# Nanobody design against a Rhodobacterales recombinase domain

The target is a resolvase/invertase-type recombinase catalytic domain-containing protein from Rhodobacterales.

Target sequence: MIAALYLRSAVSDDDAIAEQRRLCTDYAEARGWRILDVIVDNGVGGIGVARGLTVLRDRIANGDAQAIIATDLARISRDPCHAHAFARFCRQHGADLCIVEHPIGLDTLLDLTDSVADYDKLYAERKNRL

Starting nanobody, numbered sequentially like the target: QVQLVESGGGLVQAGGSLRLSCAASGFTFREGVFHWYRQAPGKEREWVAAIIVLLDMKHYADSVKGRFTISRDNAKNTVYLQMNSLKPEDTAVYYCNVLVFSGGRRVGDYWGQGTQVTVSA

Co-folded model of the target and the binder:
Amino acid sequence: MIAALYLRSAVSDDDAIAEQRRLCTDYAEARGWRILDVIVDNGVGGIGVARGLTVLRDRIANGDAQAIIATDLARISRDPCHAHAFARFCRQHGADLCIVEHPIGLDTLLDLTDSVADYDKLYAERKNRL
Amino acid sequence: QVQLVESGGGLVQAGGSLRLSCAASGFTFREGVFHWYRQAPGKEREWVAAIIVLLDMKHYADSVKGRFTISRDNAKNTVYLQMNSLKPEDTAVYYCNVLVFSGGRRVGDYWGQGTQVTVSA
């Protein structure tokens, strides 16, 4: 298994990034997985939000990474809609998404995030129907 | 046997606060996706907030963002709705709902009995 690590802090925080790297590295090493790349979004404001995720998507789409490791799903996004979309992208390209804090399968992540992601849209549609 | 018991409703003046509780039993709590809904007299049921317990991932209706906070206590198998800056428009019966997952699959959809919240002007 060839993995890419994704590490993110919204506020520049080298200690937080180092801890995420340690946890994700330990996760991969415990499984005998090879780490292809460590992608870091440290202190990324609004203009840089997509940069590391864009690189990550390229690794997935090209088949270079077979698994993505992050400490928790909030590293990808705190928004259940965006998190669901990313998990779908991984599945569509045959990549796994591994969450160190909650080692559950990609299909479970998809089902959990899907169960919440559509309510905001559904609520807006019902609110507009009079 | 899945059970949800809401509590913490009552009468409060506008600008006040209440904390609703939803005590859950009969399933593995951390595998639940909880929602709060509310229904005012003569209106359709309205979604308020959700939490994916396992991920601590939260989502809110626009009408309550910044005023309401959903949270969970894994030790007590309980989900909370902290309601601040209450308005008369928040007057409704509040319902706890849970989508139960097992083995990564949704296996159930359960509702509590509701708790009344009344906000006076």
């Amino acid at each position: 298994m060839i993995a890419a690590l994704y590490l993110r802090s919204a506020v520049s925080d080298d200690d937080a990034i180092a801890e995420q790297r340690r946890l994700c590295t330990d996760y991969a090493e415990a499984r005998g997985w090879r780490i292809l790349d460590v992608i870091v979004d440290n202190g990324v404001g609004g203009i840089g939000v997509a940069r590391g995720l864009t690189v990550l998507r390229d690794r997935i789409a090209n088949g270079d990474a077979q698994a993505i490791i992050a400490t928790d799903l909030a590293r990808i996004s705190r928004d259940p809609c965006h998190a669901h979309a990313f998990a779908r992208f991984c599945r569509q390209h045959g990549a796994d998404l591994c969450i160190v804090e909650h080692p559950i399968g990609l299909d479970t992540l998809l089902d959990l995030t899907d169960s919440v992601a559509d309510y905001d849209k559904l609520y807006a549609e019902r609110k507009n129907r009079l | 046997q899945v059970q949800l018991v809401e509590s913490g409703g009552g009468l409060v003046q506008a600008g006040g606060s209440l904390r609703l509780s939803c005590a859950a039993s009969g399933f593995t709590f951390r595998e639940g996706v909880f929602h709060w809904y509310r229904q005012a007299p003569g209106k359709e049921r309205e979604w308020v907030a959700a939490i994916i317990v396992l991920l601590d991932m939260k989502h809110y209706a626009d009408s309550v963002k910044g005023r309401f906070t959903i949270s969970r206590d894994n030790a007590k198998n309980t989900v909370y709705l902290q309601m601040n800056s209450l308005k008369p428009e928040d007057t409704a019966v509040y319902y706890c709902n849970v989508l139960v997952f097992s083995g990564g699959r949704r296996v159930g959809d359960y509702w509590g009995q509701g708790t009344q919240v009344t906000v006076s002007a």

All structures and effects on binding described here are computed, not measured.

## CDR1 and CDR2

The first variant, V33→T/H35→A, is predicted to weaken binding. Both CDR1 residues originally only graze target S115 and V116. A35 now rests against target Y119, but the binder's F101 loses target D111. Threonine adds a hydroxyl without finding a new partner, which may contribute.

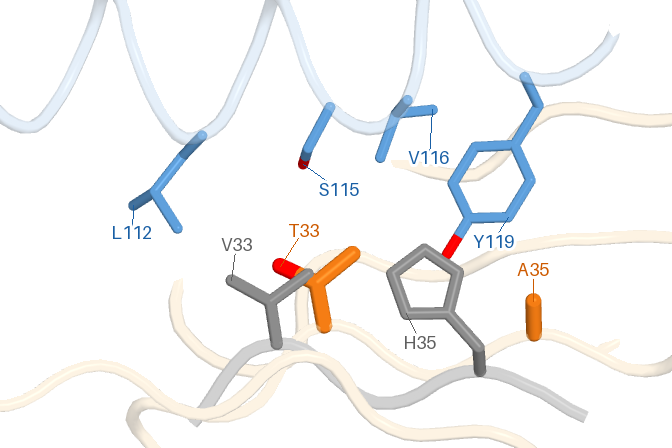
V33→T/H35→A near target L112, S115, V116 and Y119, with old side chains gray, new ones orange and target residues blue. Here and below, any dashes link polar atoms that lie close in one sampled model; some don't hold up in repeat predictions, and the text doesn't count them.

With L55→V/M57→F in CDR2, predicted binding is essentially unchanged. Valine keeps target H102 and trades L109 for I104, while phenylalanine covers target L73, R78 and P80 as methionine did. One set of nonpolar contacts appears to replace a similar set, and the starting design stays.

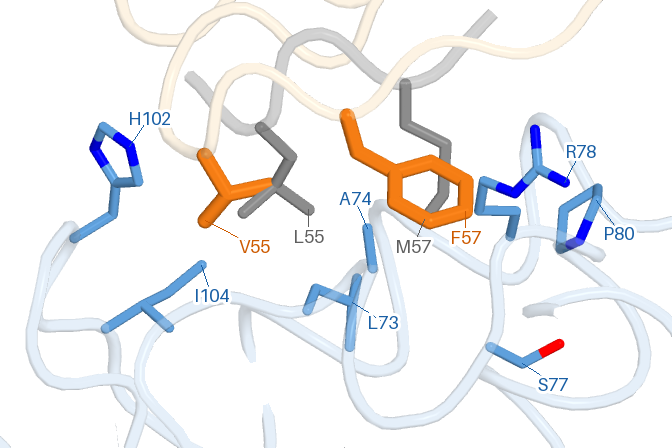
L55→V/M57→F beside target L73, R78, P80, H102 and I104.

## CDR3 and the neighboring loops

L54→G/L99→I/F101→L is predicted to weaken binding greatly, and no reliable complex emerges. Glycine removes a CDR2 side chain that lay against target H102 and I104, and leucine replaces the CDR3 ring that covered target D111, L112 and S115. Either loss could matter; L99 only brushed target S115.

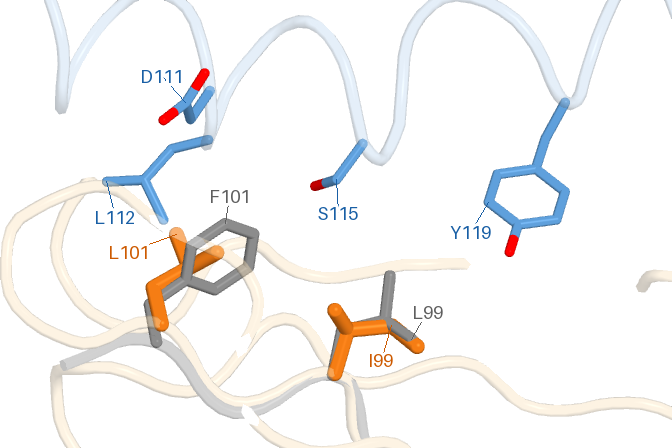
L99→I/F101→L, overlaid on the earlier pose, near target D111, L112, S115 and Y119.

Predicted binding also falls sharply with V33→I/F101→D, again without a dependable placement. Aspartate would put a negative charge beside target D111 and nonpolar L112, a plausibly poor substitute for a ring, though the bulkier I33 may share responsibility.

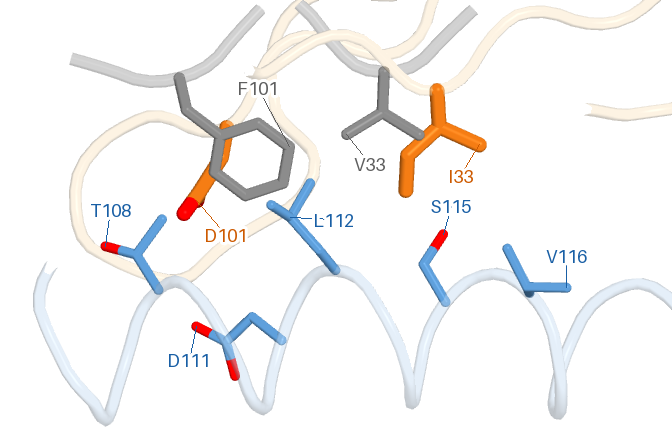
V33→I/F101→D beside target D111, L112, S115 and V116.

I52→V/K58→W/R105→F is expected to weaken binding. In CDR2, I52 spans target L112, T113 and V116, and the shorter valine loses T113. The new aromatics seem to offer little in return: W58 only skims target R78 and P80, and F105 in CDR3 makes no lasting contact.

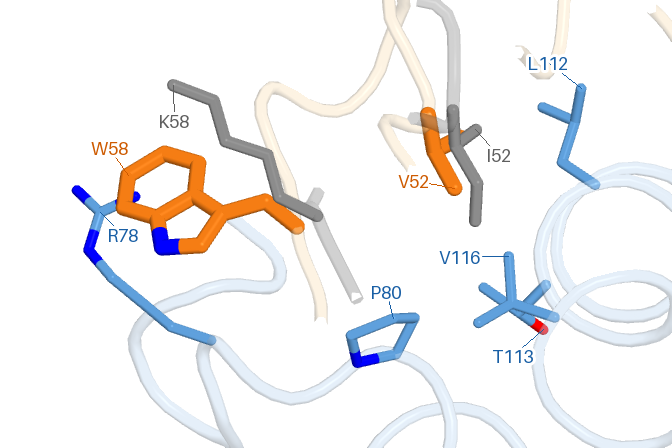
I52→V/K58→W with target R78, P80, L112, T113 and V116.

For V33→H/H35→L/L54→Y, the prediction is much weaker binding, with no trustworthy pose. Histidine might crowd target L112 and V116, which valine just reached, but its effect cannot be separated from the other two mutations.

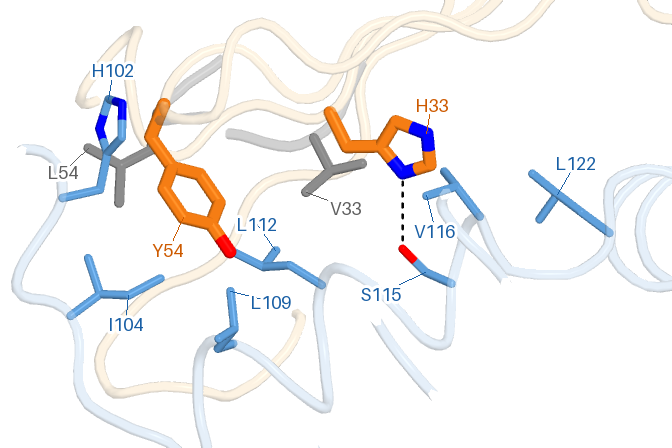
V33→H and L54→Y near target H102, I104, L112 and V116.

H35→Q/F101→Y weakens predicted binding. Q35 reaches target Y119, while tyrosine keeps target D111 and L112 but loses S115. The ring is still accommodated, although its added hydroxyl may fit less well.

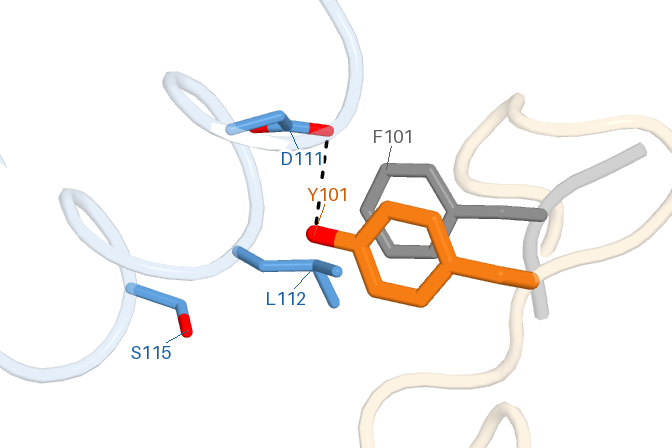
F101→Y against target D111, L112 and S115.

A50→L/F101→D brings a large predicted loss, and the binder cannot be placed with confidence. Leucine adds bulk where A50 in CDR2 already meets target V116. Both aspartate variants fare alike, which suggests, without isolating the cause, that negative charge is unwelcome at binder position 101.

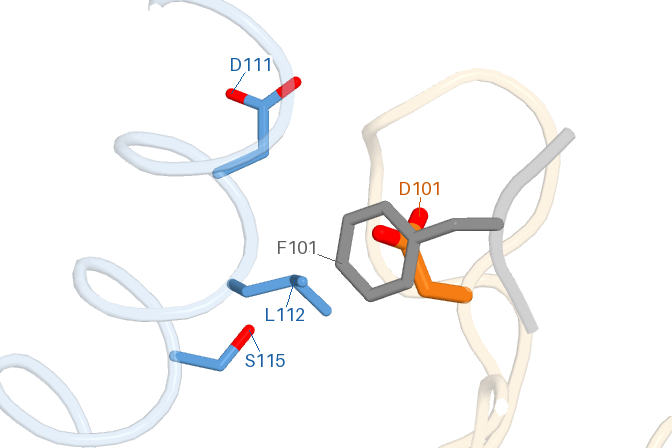
F101→D beside target D111, L112 and S115.

## CDR2 and the framework face

L54→Q/M57→F/H59→M is predicted to strengthen binding and becomes the best design so far. Q54 retains the backbone hydrogen bond to target H102, and M59 keeps target P80 and V116. F57 now extends to target A74 and A83 as well as L73, R78 and P80, a largely nonpolar patch suited to a ring. Framework residues Y37, R45 and W47 also gain contacts with target R126, L130 and Y123, respectively. Since F57 appeared earlier in a neutral variant, the benefit probably depends on the combination.

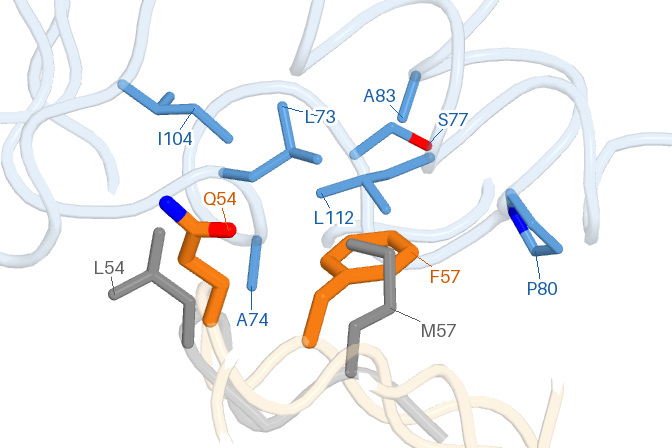
L54→Q/M57→F near target L73, A74, P80, A83 and I104.

On this new background, Q54→I/N97→Q/D109→Q is predicted to weaken binding. I54 preserves the contacts of glutamine, but CDR3 loses both the hydrogen bond from N97 to target R126 and the salt bridges from D109 to target R126 and R129. The framework salt bridge from E44 to target K127 goes too. Reduced charge pairing with this basic stretch is a likely explanation.

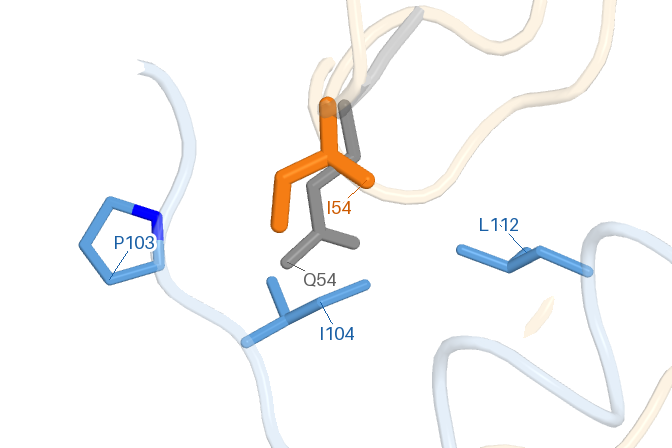
Q54→I beside target P103, I104 and L112.

L55→V/S102→P strengthens predicted binding, and both mutations are carried forward. The compact V55 adds target H102 to the I104 and L109 contacts that leucine made. Binder position 102 has no steady contact before or after, so proline may act by stiffening CDR3. The two contributions remain unresolved.

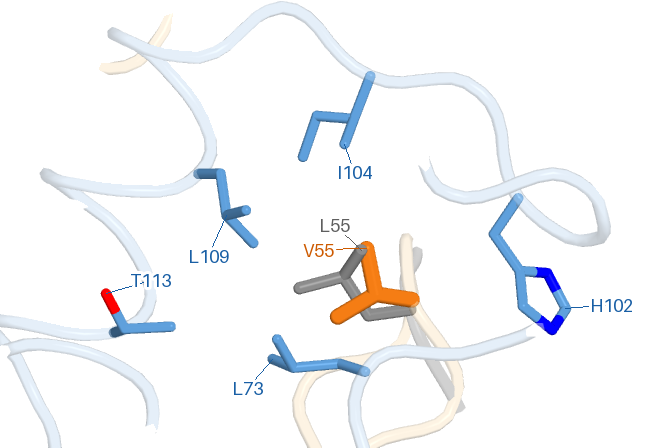
L55→V among target H102, I104 and L109.

## CDR1, CDR2 and the base of CDR3

R30→F/V33→T is expected to weaken binding considerably. Binder position 30 remains without a steady partner, and T33 grazes target L112, S115 and V116 as valine did. Farther away, the binder's E44 loses its salt bridge to target K127 and Y37 leaves target R126. The local contacts do not explain so large an effect.

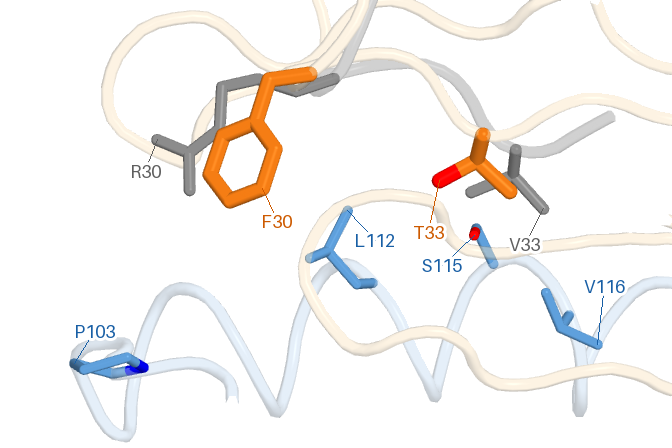
R30→F/V33→T near target P103, L112, S115 and V116.

Stronger binding is predicted for Q54→W/N97→Y, which becomes the best design so far. Tryptophan keeps target I104 and L112, adds T108, and hydrogen-bonds to the backbone of target P103. Its broad ring and NH donor seem well matched to a nonpolar surface bordered by a backbone carbonyl. Y97 has no steady contact, and target R126 loses its bonds to binder positions 97 and 109. W54 is thus the likelier source of the gain, although it is not tested alone.

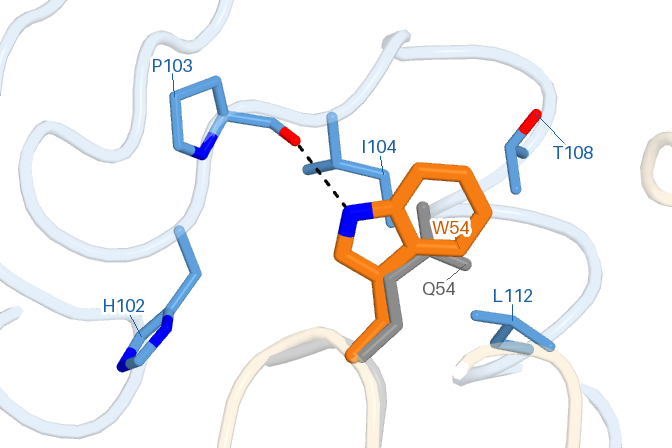
Q54→W with target H102, P103, I104, T108 and L112.

F34→M/F57→M/L99→E lowers predicted binding substantially. Returning to M57 gives up target A74, and the binder's V55 and D56 slip off target H102. E99 brings a charge near target S115 without gaining a partner. M34 in CDR1, like the phenylalanine before it, makes no steady target contact, but it might alter the nanobody's own packing.

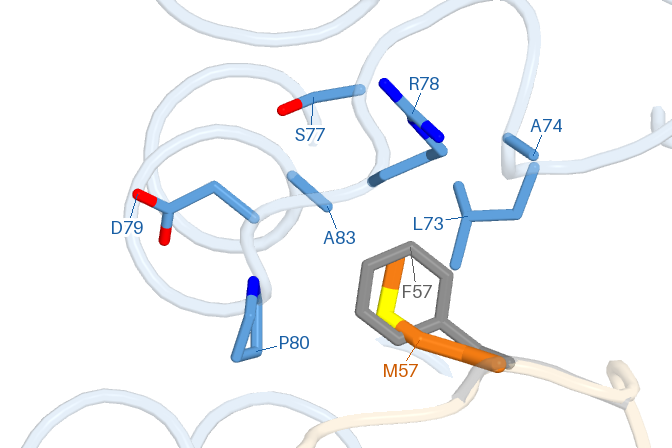
F57→M beside target L73, A74, R78, P80 and A83.

V55→W/Y97→E is predicted to weaken binding severely and yields no credible pose. Valine sits among target H102, I104 and L109, where tryptophan may simply be too large. The new charge at binder position 97 could also contribute.

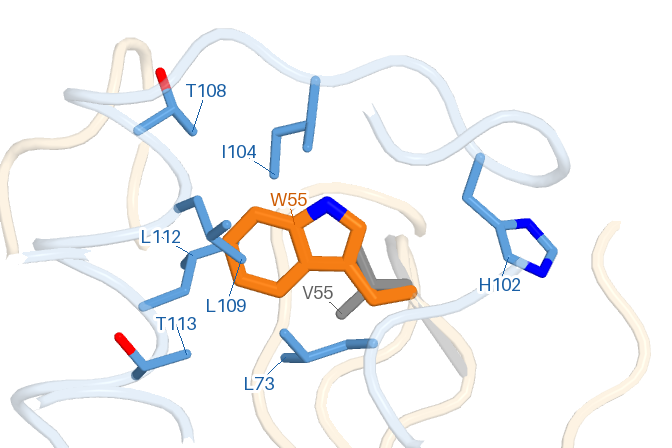
V55→W, overlaid on the earlier pose, near target H102, I104 and L109.

## The CDR3 and CDR2 loops

With L99→M/F101→P, predicted binding drops steeply. M99 presses more closely against target S115, but P101 keeps only target L112, losing D111 and S115. The binder shifts, so that F57 leaves target A83, and R45 and W111 leave target L130. Proline lacks the reach of phenylalanine and constrains the backbone, which may account for the movement.

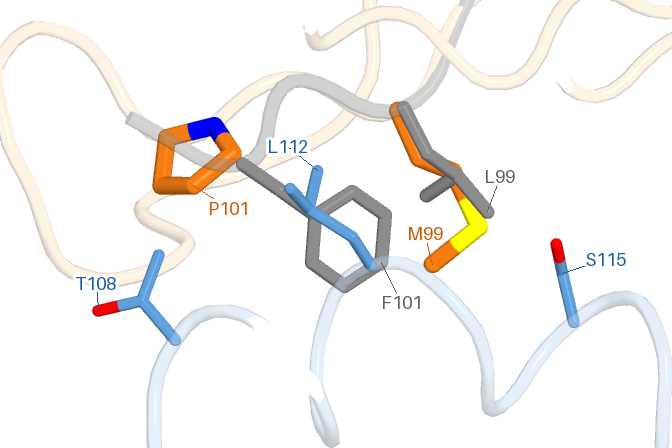
L99→M/F101→P near target T108, L112 and S115, with the old binder overlaid on the new pose.

W54→N/D56→H is predicted to weaken binding markedly, leaving the binder's position uncertain. Asparagine is too small to cover target I104, T108 and L112 as tryptophan does. Histidine also replaces an acidic side chain that lay against target H102, so either mutation may be responsible.

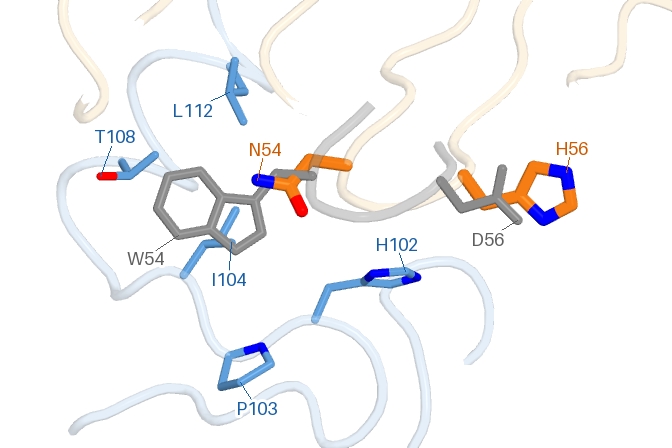
W54→N/D56→H near target H102, P103, I104, T108 and L112.

## What the predictions favor

The best design overall carries L54→W/L55→V/M57→F/H59→M/N97→Y/S102→P. It has a confidently modelled interface and is predicted to bind far more strongly than the starting nanobody.

Final sequence: QVQLVESGGGLVQAGGSLRLSCAASGFTFREGVFHWYRQAPGKEREWVAAIIVWVDFKMYADSVKGRFTISRDNAKNTVYLQMNSLKPEDTAVYYCYVLVFPGGRRVGDYWGQGTQVTVSA

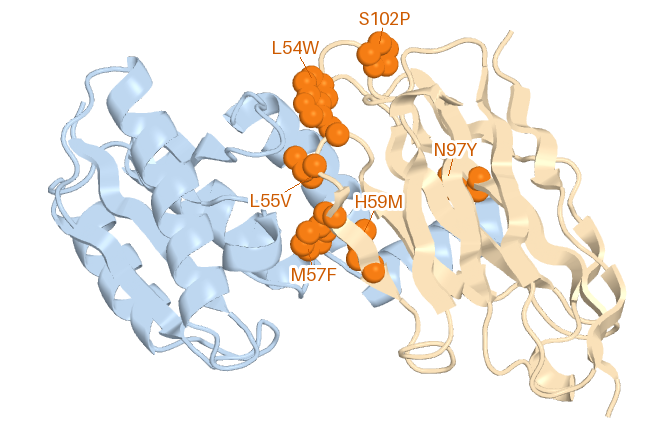
The final complex, with the target pale blue, the binder pale orange and side chains that differ from the start as orange spheres.

The predictions favor an interface carried largely by nonpolar CDR2 side chains. Binder position 54 suits a large ring with a hydrogen-bond donor, covering target I104, T108 and L112 and reaching the P103 backbone. Beside it, a compact V55 and D56 meet target H102. I52 spans target L112, T113 and V116, F57 covers target L73, A74, R78, P80 and A83, and M59 bridges target P80 and V116.

Outside CDR2, the favored residues are phenylalanine at 101, against target D111, L112 and S115, and a small nonpolar valine at 33. The framework contributes Y37 against target R126, R45 and W111 against target L130, and an acidic E44 paired with target K127.

Because mutations come in groups, the cautions are inferences. They are to avoid replacing F101, especially with an acid or proline, putting glycine or asparagine at 54, adding bulk at 50 or 55, placing polar residues at 33, and losing charge pairing with the target's basic C-terminal stretch without gaining contact elsewhere.